The target is Dabb family protein, from bacteria.

Target sequence: MALPPESSAAAVGLRVVACAAMIRHIVMWKLKGPTAEDRRAQAEQARQALLGMFGQVPGLTKMEVGIGLTSGEQEADLVLTTTHDSWQALAEYSEHPAHEPAKKLIGQLRTERRVVDYEL

Starting antibody, heavy and light variable domains, each numbered from 1 along the chain shown: VH: EVQLVESGGGLVQPGGSLRLSCAASGFTLRDDGIHWVRQAPGKGLEWLGEILAKFSLTDYADSVKGRFTISADTSKNTAYLQMNSLRAEDTAVYYCARIDIEGSIGGLVYWGQGTLVTVSS VL: DIQMTQSPSSLSASVGDRVTITCRASQDVDKDLAWYQQKPGKAPKLLIYSASKLASGVPSRFSGSGSGTDFTLTISSLQPEDFATYYCQQDWGGVDTFGQGTKVEIK

Here is the predicted structure of the unmutated complex.
Amino acid sequence: MALPPESSAAAVGLRVVACAAMIRHIVMWKLKGPTAEDRRAQAEQARQALLGMFGQVPGLTKMEVGIGLTSGEQEADLVLTTTHDSWQALAEYSEHPAHEPAKKLIGQLRTERRVVDYEL
Amino acid sequence: EVQLVESGGGLVQPGGSLRLSCAASGFTLRDDGIHWVRQAPGKGLEWLGEILAKFSLTDYADSVKGRFTISADTSKNTAYLQMNSLRAEDTAVYYCARIDIEGSIGGLVYWGQGTLVTVSS
Amino acid sequence: DIQMTQSPSSLSASVGDRVTITCRASQDVDKDLAWYQQKPGKAPKLLIYSASKLASGVPSRFSGSGSGTDFTLTISSLQPEDFATYYCQQDWGGVDTFGQGTKVEIK
């Protein structure tokens, strides 16, 4: 969890003692399909593979998959947003067997990948 | 049992054309992908391209782009490599290999035995 | 295309030796790297996928490591059947390329 610079001793104490930060994981991809329609069909299959792992990975508490509505050089075709209980939970997610089918499918379809991880 | 059998190799003159087949059994090509890889005599492996039949997607190595075309007939469970404007340096054993899109072991687990193409006058 | 460079191009070794082969990618391929073994007249055989995972039926003396651009295949105790040519292959983004190969010869 990222917090602003220190405001008070009580707030700092609560942050240090009471708070275990959850992690937001966001990944965006561009896909291979030559037309926007092809890329949307690919994105839908990737979306189904991603959603299929929800409930099978410890510490994965939220998952949303979005399909891009616009095309362009700076536009992504697919976005994954997940929430994990900890940095360790995120690391275990990336290596979990339930993750492999989606990773392999998307790896065959993607041309670009961007990721950001941050504390809530 | 998963099997891939290449056929259609042979002797062809420079500038000629040849179509190779990759007959698949033990899995459904529509749900999977096929890669083509060649190996010139005494040389290393060279990836040529792939087809992901499920997505009607093909991709090619720069070295063969514009001359080679990969296609599939999912009703026959067969992939094809159409080679045009052949050159002596295209002489090689041609392999097809299976990729499992839906998520089993990564990498190219199943390979055919290869078919020899010789481009010579 | 992503270029893959293997090192060394060949080596001589004895049964029982530890053998290390490296592979460098021209750009970050994460862990999307495989290793293959090929014997003369045969199709390649998958040894390692996802940089470090053993393929089914592959002896535990084979191991892979690395991520990003630098990868290593290790044979901990070379056996007579391990004299072959080894290839790395990246499959990031579905466009594959192979390294040029490393021939492991009997000393």

Every structure and every binding outcome described here is a computer prediction; nothing has been measured in the laboratory.

Trial 1 combines four substitutions: heavy F55Y, heavy G103S, light D32N and light G93N. In the parent, which here is the starting antibody, heavy F55 in CDR-H2 rests against target Q45, L105 and L109. Light D32 in CDR-L1 forms a salt bridge with target R110. Heavy G103 in CDR-H3 and light G93 in CDR-L3 make only slight contacts, the first with K104 and the second with K32, G107 and R110. The combination is predicted to impair binding, so the parent stays as it was. The model does not place this variant reliably, so there are no new contacts to read. Losing the negative charge of D32 opposite R110 may contribute, but the four changes cannot be separated.

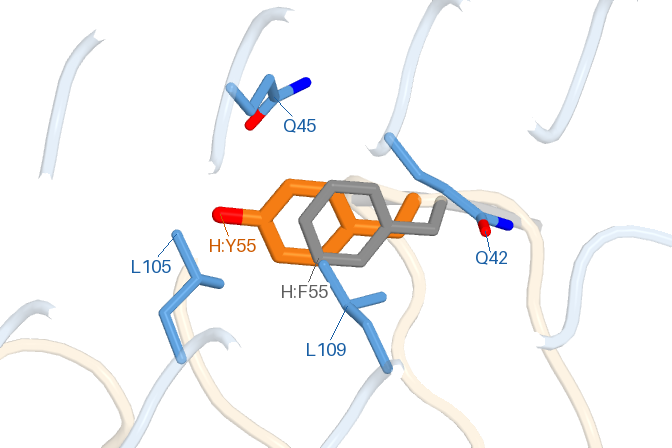
Trial 1, heavy F55Y, with the old side chain in gray, the new one in orange and target residues Q42, Q45, L105 and L109 in blue; the variant is laid onto the parent's pose. Each close-up shows one of several predicted models, with close polar atoms joined by dashes; the discussion ignores those that don't recur across predictions.

Trial 2 makes one substitution, heavy G106N, in CDR-H3. G106 has no lasting contact with the target in the parent. The result is a large predicted loss, and the parent is kept. Again the model finds no dependable placement, and the parent's contacts do not explain why asparagine should cost so much here.

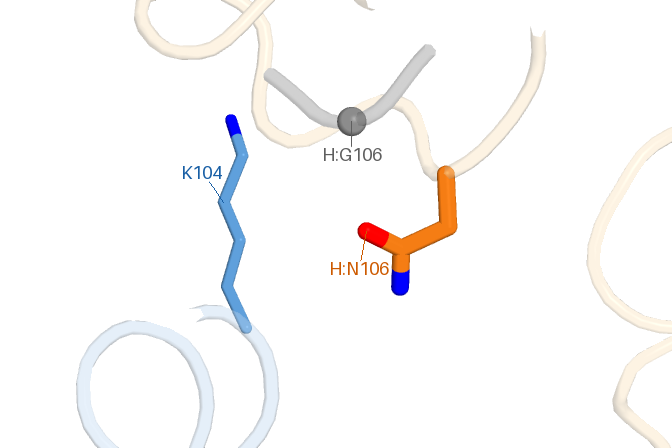
Trial 2, heavy G106N, shown with target residue K104.

Trial 3 brings together heavy F55Y, heavy I99D, heavy S104G and light V29I. F55 sits against target Q45, L105 and L109, as before. I99, in CDR-H3, lies against target Q108. S104, also in CDR-H3, just brushes K104, and light V29 in CDR-L1 has no steady contact. This set is predicted to improve binding, and all four substitutions carry forward into a new parent. Y55 keeps its contact with Q45 and L105 but no longer reaches L109. D99 now forms a salt bridge with target K104, G104 lightly touches E100, P101 and K104, and light I29 still has no steady contact. The new pairing of opposite charges at D99 is a plausible source of the gain, though the trial does not isolate it.

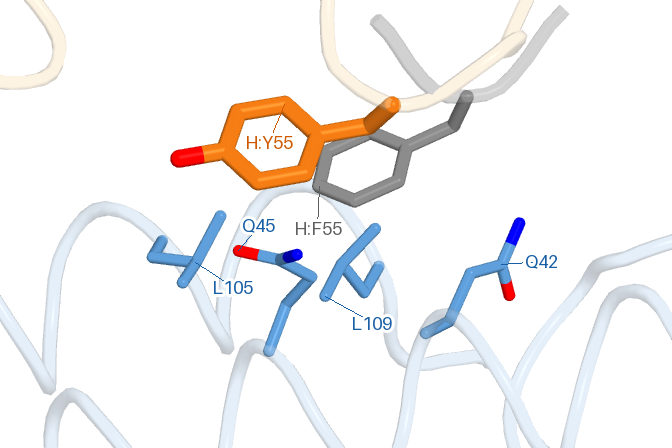
Trial 3, heavy F55Y, shown with target residues Q42, Q45, L105 and L109.

Trial 4 changes one residue, light D96Y, in CDR-L3. D96 has no steady contact with the target in the parent. The substitution gives a predicted gain and is carried forward. Y96 hydrogen-bonds to target K104 and Q108, and the whole pose shifts. Heavy E50, in CDR-H2, trades its salt bridge with K32 for one with K104 and adds a hydrogen bond to Q108, while heavy L52 now lies against K104. Two contacts disappear: that of heavy L57 with K32, and the backbone hydrogen bond from heavy I105 to K104. Tyrosine probably helps because it is large enough to reach the target and has a hydroxyl group that can hydrogen-bond.

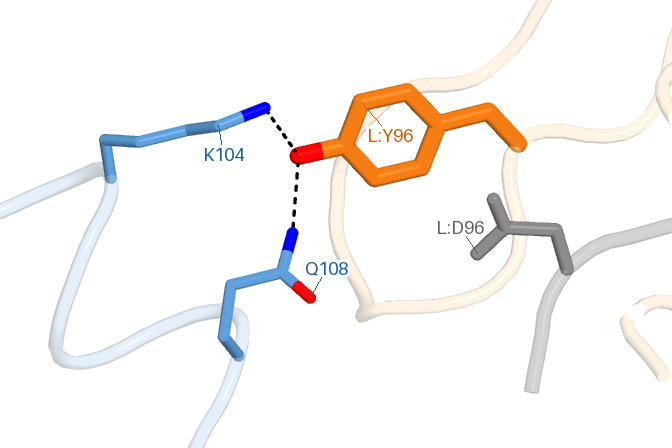
Trial 4, light D96Y, shown with target residues K104 and Q108.

Trial 5 joins heavy A53L and K54L, both in CDR-H2, with heavy I101F and E102L, both in CDR-H3. In the parent, A53 and K54 have no steady contact, I101 rests on target E100 and K104, and E102 only grazes P101. Together the four substitutions are predicted to improve binding, and all are kept. F101 now covers P101 and K104, L102 sits firmly against P101, and L54 touches P101 lightly; L53 still has no steady contact. Heavy Y55 also gains P101, both by packing and by a hydrogen bond to its backbone. The likely theme is more nonpolar surface around a nonpolar proline, with the credit shared among the four.

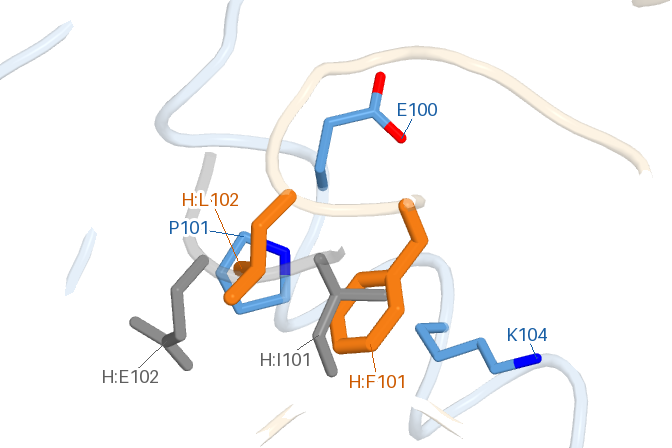
Trial 5, heavy I101F and E102L, shown with target residues E100, P101 and K104.

Trial 6 tries heavy L52V, heavy F101D, heavy L102A and light G94N. In the parent, L52 lies against target K104 and Q108, F101 against P101 and K104, and L102 against P101. Light G94, in CDR-L3, shares a backbone-to-backbone hydrogen bond with target G107. The outcome is a large predicted loss, and the parent stands. The variant has no trustworthy placement. Three of the changes shrink a nonpolar side chain or replace it with a charged one, which probably strips nonpolar cover from the region around P101, but no single change can be blamed.

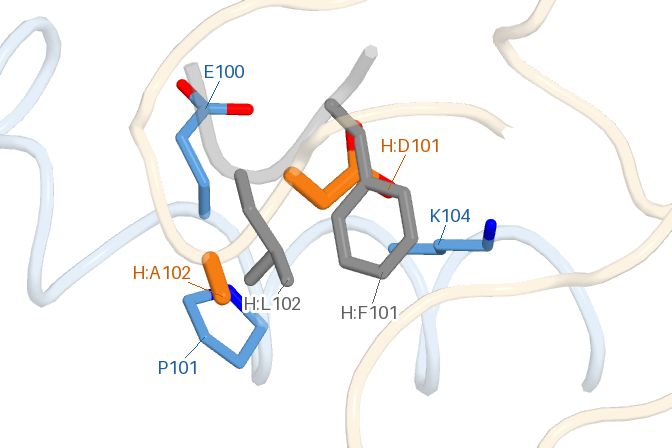
Trial 6, heavy F101D and L102A, shown with target residues E100, P101 and K104.

Trial 7 tests position 101 alone, with heavy F101Q. The parent's F101 rests on target P101 and K104. Binding is predicted to be strongly impaired, and F101 is retained. Q101 does gain a hydrogen bond to target E100 and lies against E100 and K104, but it no longer covers P101, and heavy Y55 loses its packing there too. The new hydrogen bond apparently does not repay the loss of an aromatic, nonpolar side chain.

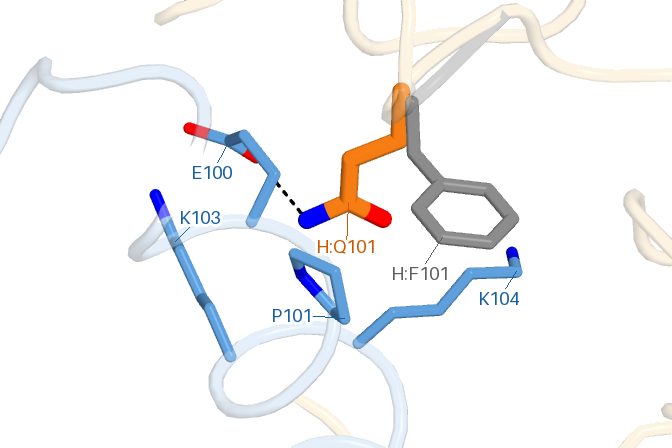
Trial 7, heavy F101Q, shown with target residues E100, P101, K103 and K104.

Trial 8 is heavy L52F alone. L52, in CDR-H2, contacts target K104 and Q108 in the parent. The substitution is predicted to impair binding and is not kept. F52 touches K104, Q108 and also L105; heavy F101 gains E100, and light K53 gains E95. Yet heavy Y55 loses both its hydrogen bond and its packing at P101. The larger ring may disturb its surroundings enough to cost more than its added contact brings.

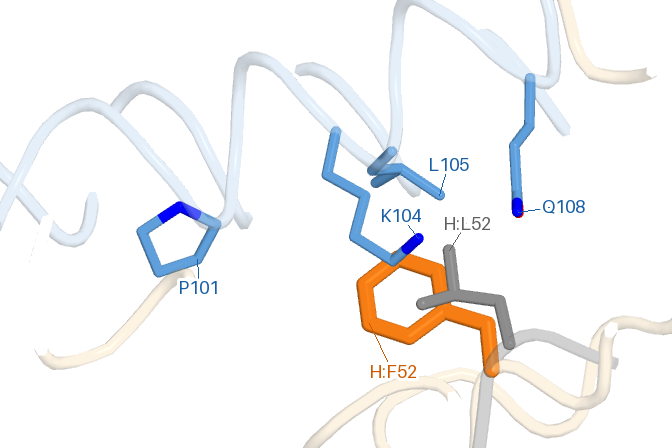
Trial 8, heavy L52F, shown with target residues P101, K104, L105 and Q108.

Trial 9 is light G94R, at the CDR-L3 glycine whose backbone hydrogen-bonds to the backbone of target G107. It gives a predicted loss, and the parent remains. R94 lies against target K32, a residue of the same charge, and the hydrogen bond with G107 is gone. Light K31 and K53 pick up contacts with E95, including a salt bridge from K31, but heavy E50 and L52 lose Q108, and Y55 loses its hydrogen bond to the P101 backbone. Repulsion between the two positive charges is a likely part of the cost.

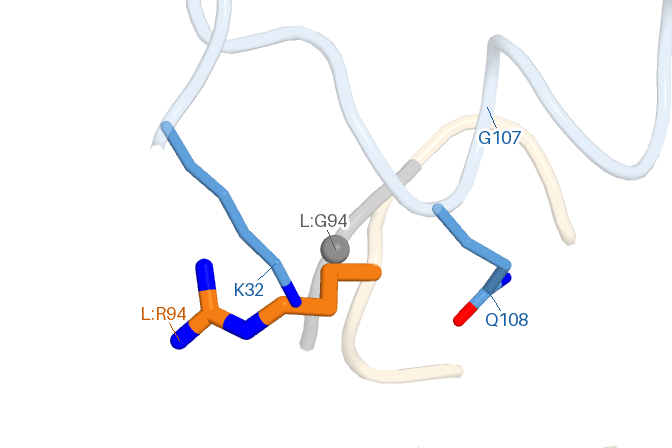
Trial 9, light G94R, shown with target residues K32, G107 and Q108.

Trial 10 puts heavy L52F together with heavy D99Y, heavy L102M and light G93V. L52 contacts target K104 and Q108, D99 holds its salt bridge with K104, L102 covers P101, and G93 makes faint contact with G107 and R110. A large predicted loss follows, and none of the four is adopted. The model cannot settle on a placement. D99Y removes the negative charge facing K104, which may matter, but its share of the loss is unknown.

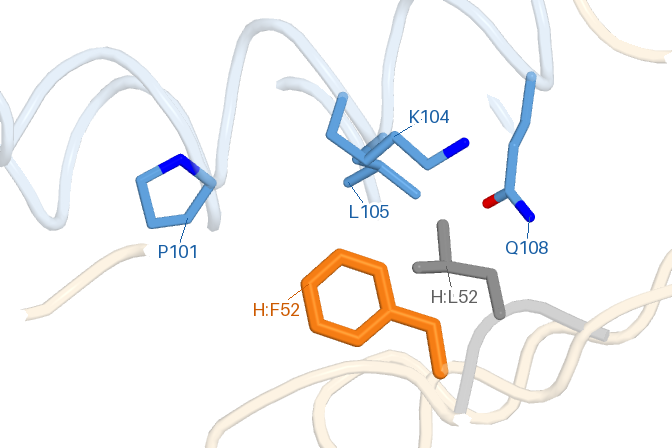
Trial 10, heavy L52F, shown with target residues P101, K104, L105 and Q108.

Trial 11 combines heavy L54E, S56N, D99I and F101I. In the parent, L54 grazes target P101, S56 in CDR-H2 has no steady contact, D99 is paired with K104, and F101 rests on P101 and K104. The set is predicted to impair binding, so the parent is unchanged. The pose shifts: I99 lies against K104 and Q108, I101 moves to L105, N56 hydrogen-bonds to D38, and the backbone of E54 hydrogen-bonds to Q45. Heavy H35 gains a hydrogen bond to Q108 and heavy L57 touches K32, while E50 swaps K104 for K32 and L52 leaves K104. Giving up the charge pair at D99 probably loosens the hold on K104, although four changes are mixed here.

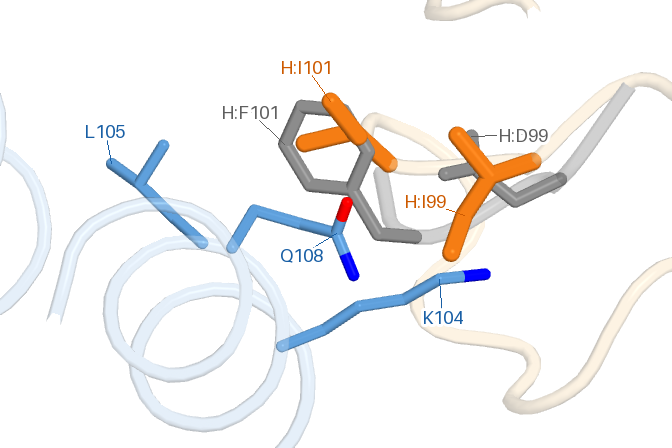
Trial 11, heavy D99I and F101I, shown with target residues K104, L105 and Q108; the parent antibody is laid onto the new pose.

Trial 12 is light Y96D, which restores the starting residue at this position. Y96 now touches target K104, G107 and Q108 only lightly. Even so, the change is predicted to impair binding, and Y96 stays. D96 has no steady contact. The smaller side chain probably cannot replace what the tyrosine ring covers, which agrees with trial 4.

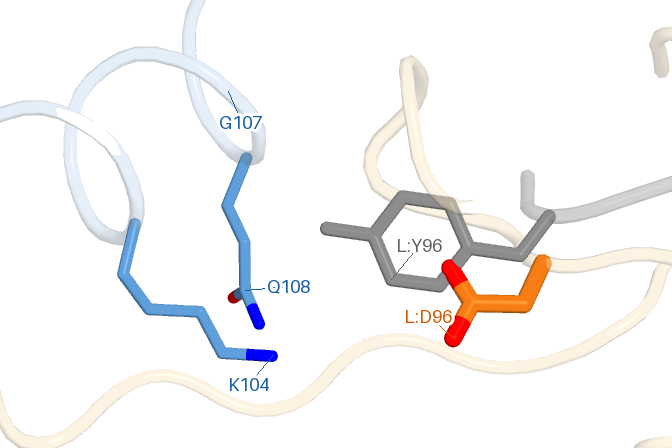
Trial 12, light Y96D, shown with target residues K104, G107 and Q108.

Trial 13 returns to CDR-H3 with heavy G106Y. As before, G106 makes no steady contact. The substitution is predicted to improve binding and becomes part of the parent. The side chain of Y106 hydrogen-bonds to E100, at both its backbone and its side chain, and lies against E100, K103 and K104. Heavy L54 now packs more fully against P101 and light W92 reaches T111, while F101 loses P101 and light D32 loses a salt bridge with K103. A large aromatic side chain with a hydroxyl group probably suits this mix of polar and charged neighbours. Asparagine failed here in trial 2, but in a different parent, so the two are not a direct comparison.

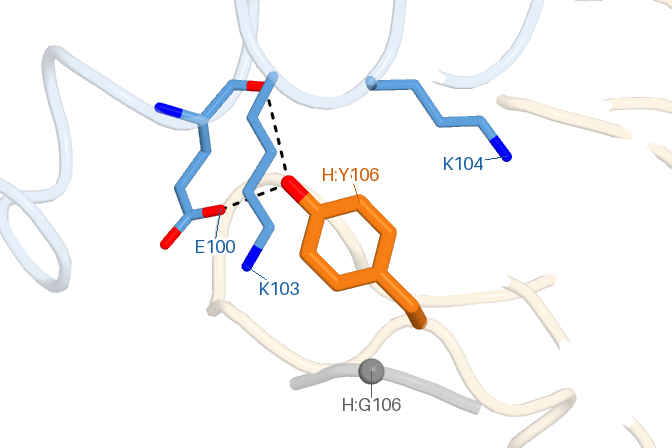
Trial 13, heavy G106Y, shown with target residues E100, K103 and K104.

Trial 14 combines heavy Y55H, heavy F101L, light W92I and light G93N. Y55 is well embedded in the parent, touching target Q45, A49, P101 and L105, with hydrogen bonds from its backbone to Q45 and from its side chain to the P101 backbone. F101 rests on K104, W92 in CDR-L3 covers R110, T111 and E112, and G93 brushes G107. The result is a large predicted loss, and the parent is kept. No reliable placement emerges. Three aromatic side chains are replaced, two of them by aliphatic ones, so lost aromatic contact is a reasonable suspect, with no way to divide the blame.

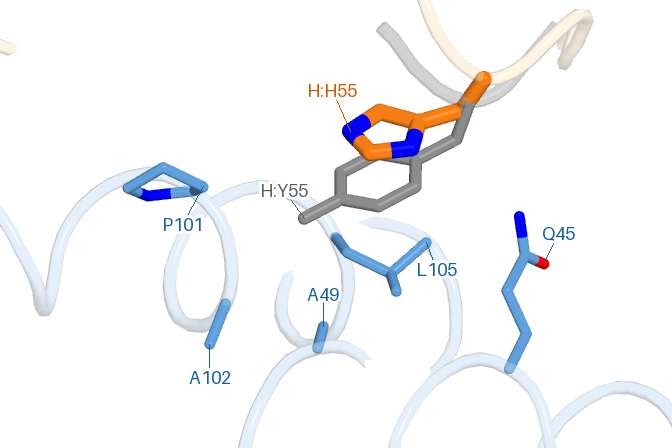
Trial 14, heavy Y55H, shown with target residues Q45, A49, P101, A102 and L105; the variant is laid onto the parent's pose.

The overall best is the design from trial 13, with a large predicted gain over the starting antibody. It carries heavy A53L, K54L, F55Y, I99D, I101F, E102L, S104G and G106Y, and light V29I and D96Y.

Best design, heavy and light variable domains: VH: EVQLVESGGGLVQPGGSLRLSCAASGFTLRDDGIHWVRQAPGKGLEWLGEILLLYSLTDYADSVKGRFTISADTSKNTAYLQMNSLRAEDTAVYYCARDDFLGGIYGLVYWGQGTLVTVSS VL: DIQMTQSPSSLSASVGDRVTITCRASQDIDKDLAWYQQKPGKAPKLLIYSASKLASGVPSRFSGSGSGTDFTLTISSLQPEDFATYYCQQDWGGVYTFGQGTKVEIK

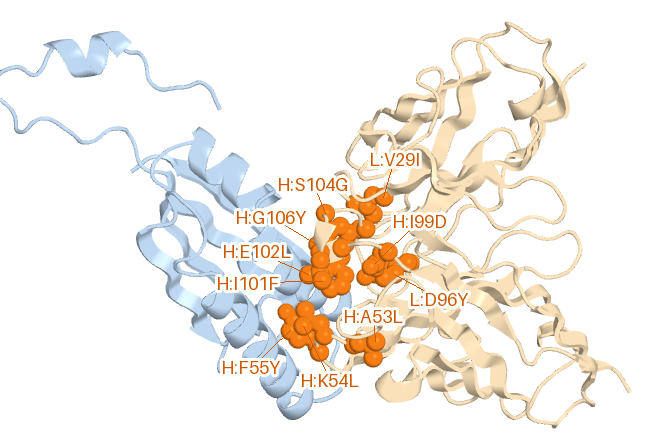
The whole complex of the best design, with the target in pale blue, the antibody in pale orange and the side chains that differ from the start as orange spheres.

The predictions favor a binder that matches a patch of mixed character. Around the target's basic residues they favor acids: heavy E50 and D99 at K104, heavy D59 at K32, and light D32 at R110. Of these, only D99 and D32 were varied, always alongside other changes. Light K53, never varied, offers the opposite charge to E95.

Around P101 and L105 the predictions favor nonpolar and aromatic side chains: leucine at heavy 54 and 102, tyrosine at heavy 55, and phenylalanine at heavy 101. The case against a polar glutamine at 101 is the clearest, since it was tested alone; the others rest on combined changes. Leucine at heavy 52 is favored over the bulkier phenylalanine, also tested alone. Tyrosine is favored at light 96, where two single changes agree, and at heavy 106, where it reaches E100. Light W92 is best left in place, though with less certainty.

What to avoid, on these predictions, is a positive charge at light 94, close to K32. Glycine is also the safer choice at light 93, where every replacement came in a losing combination.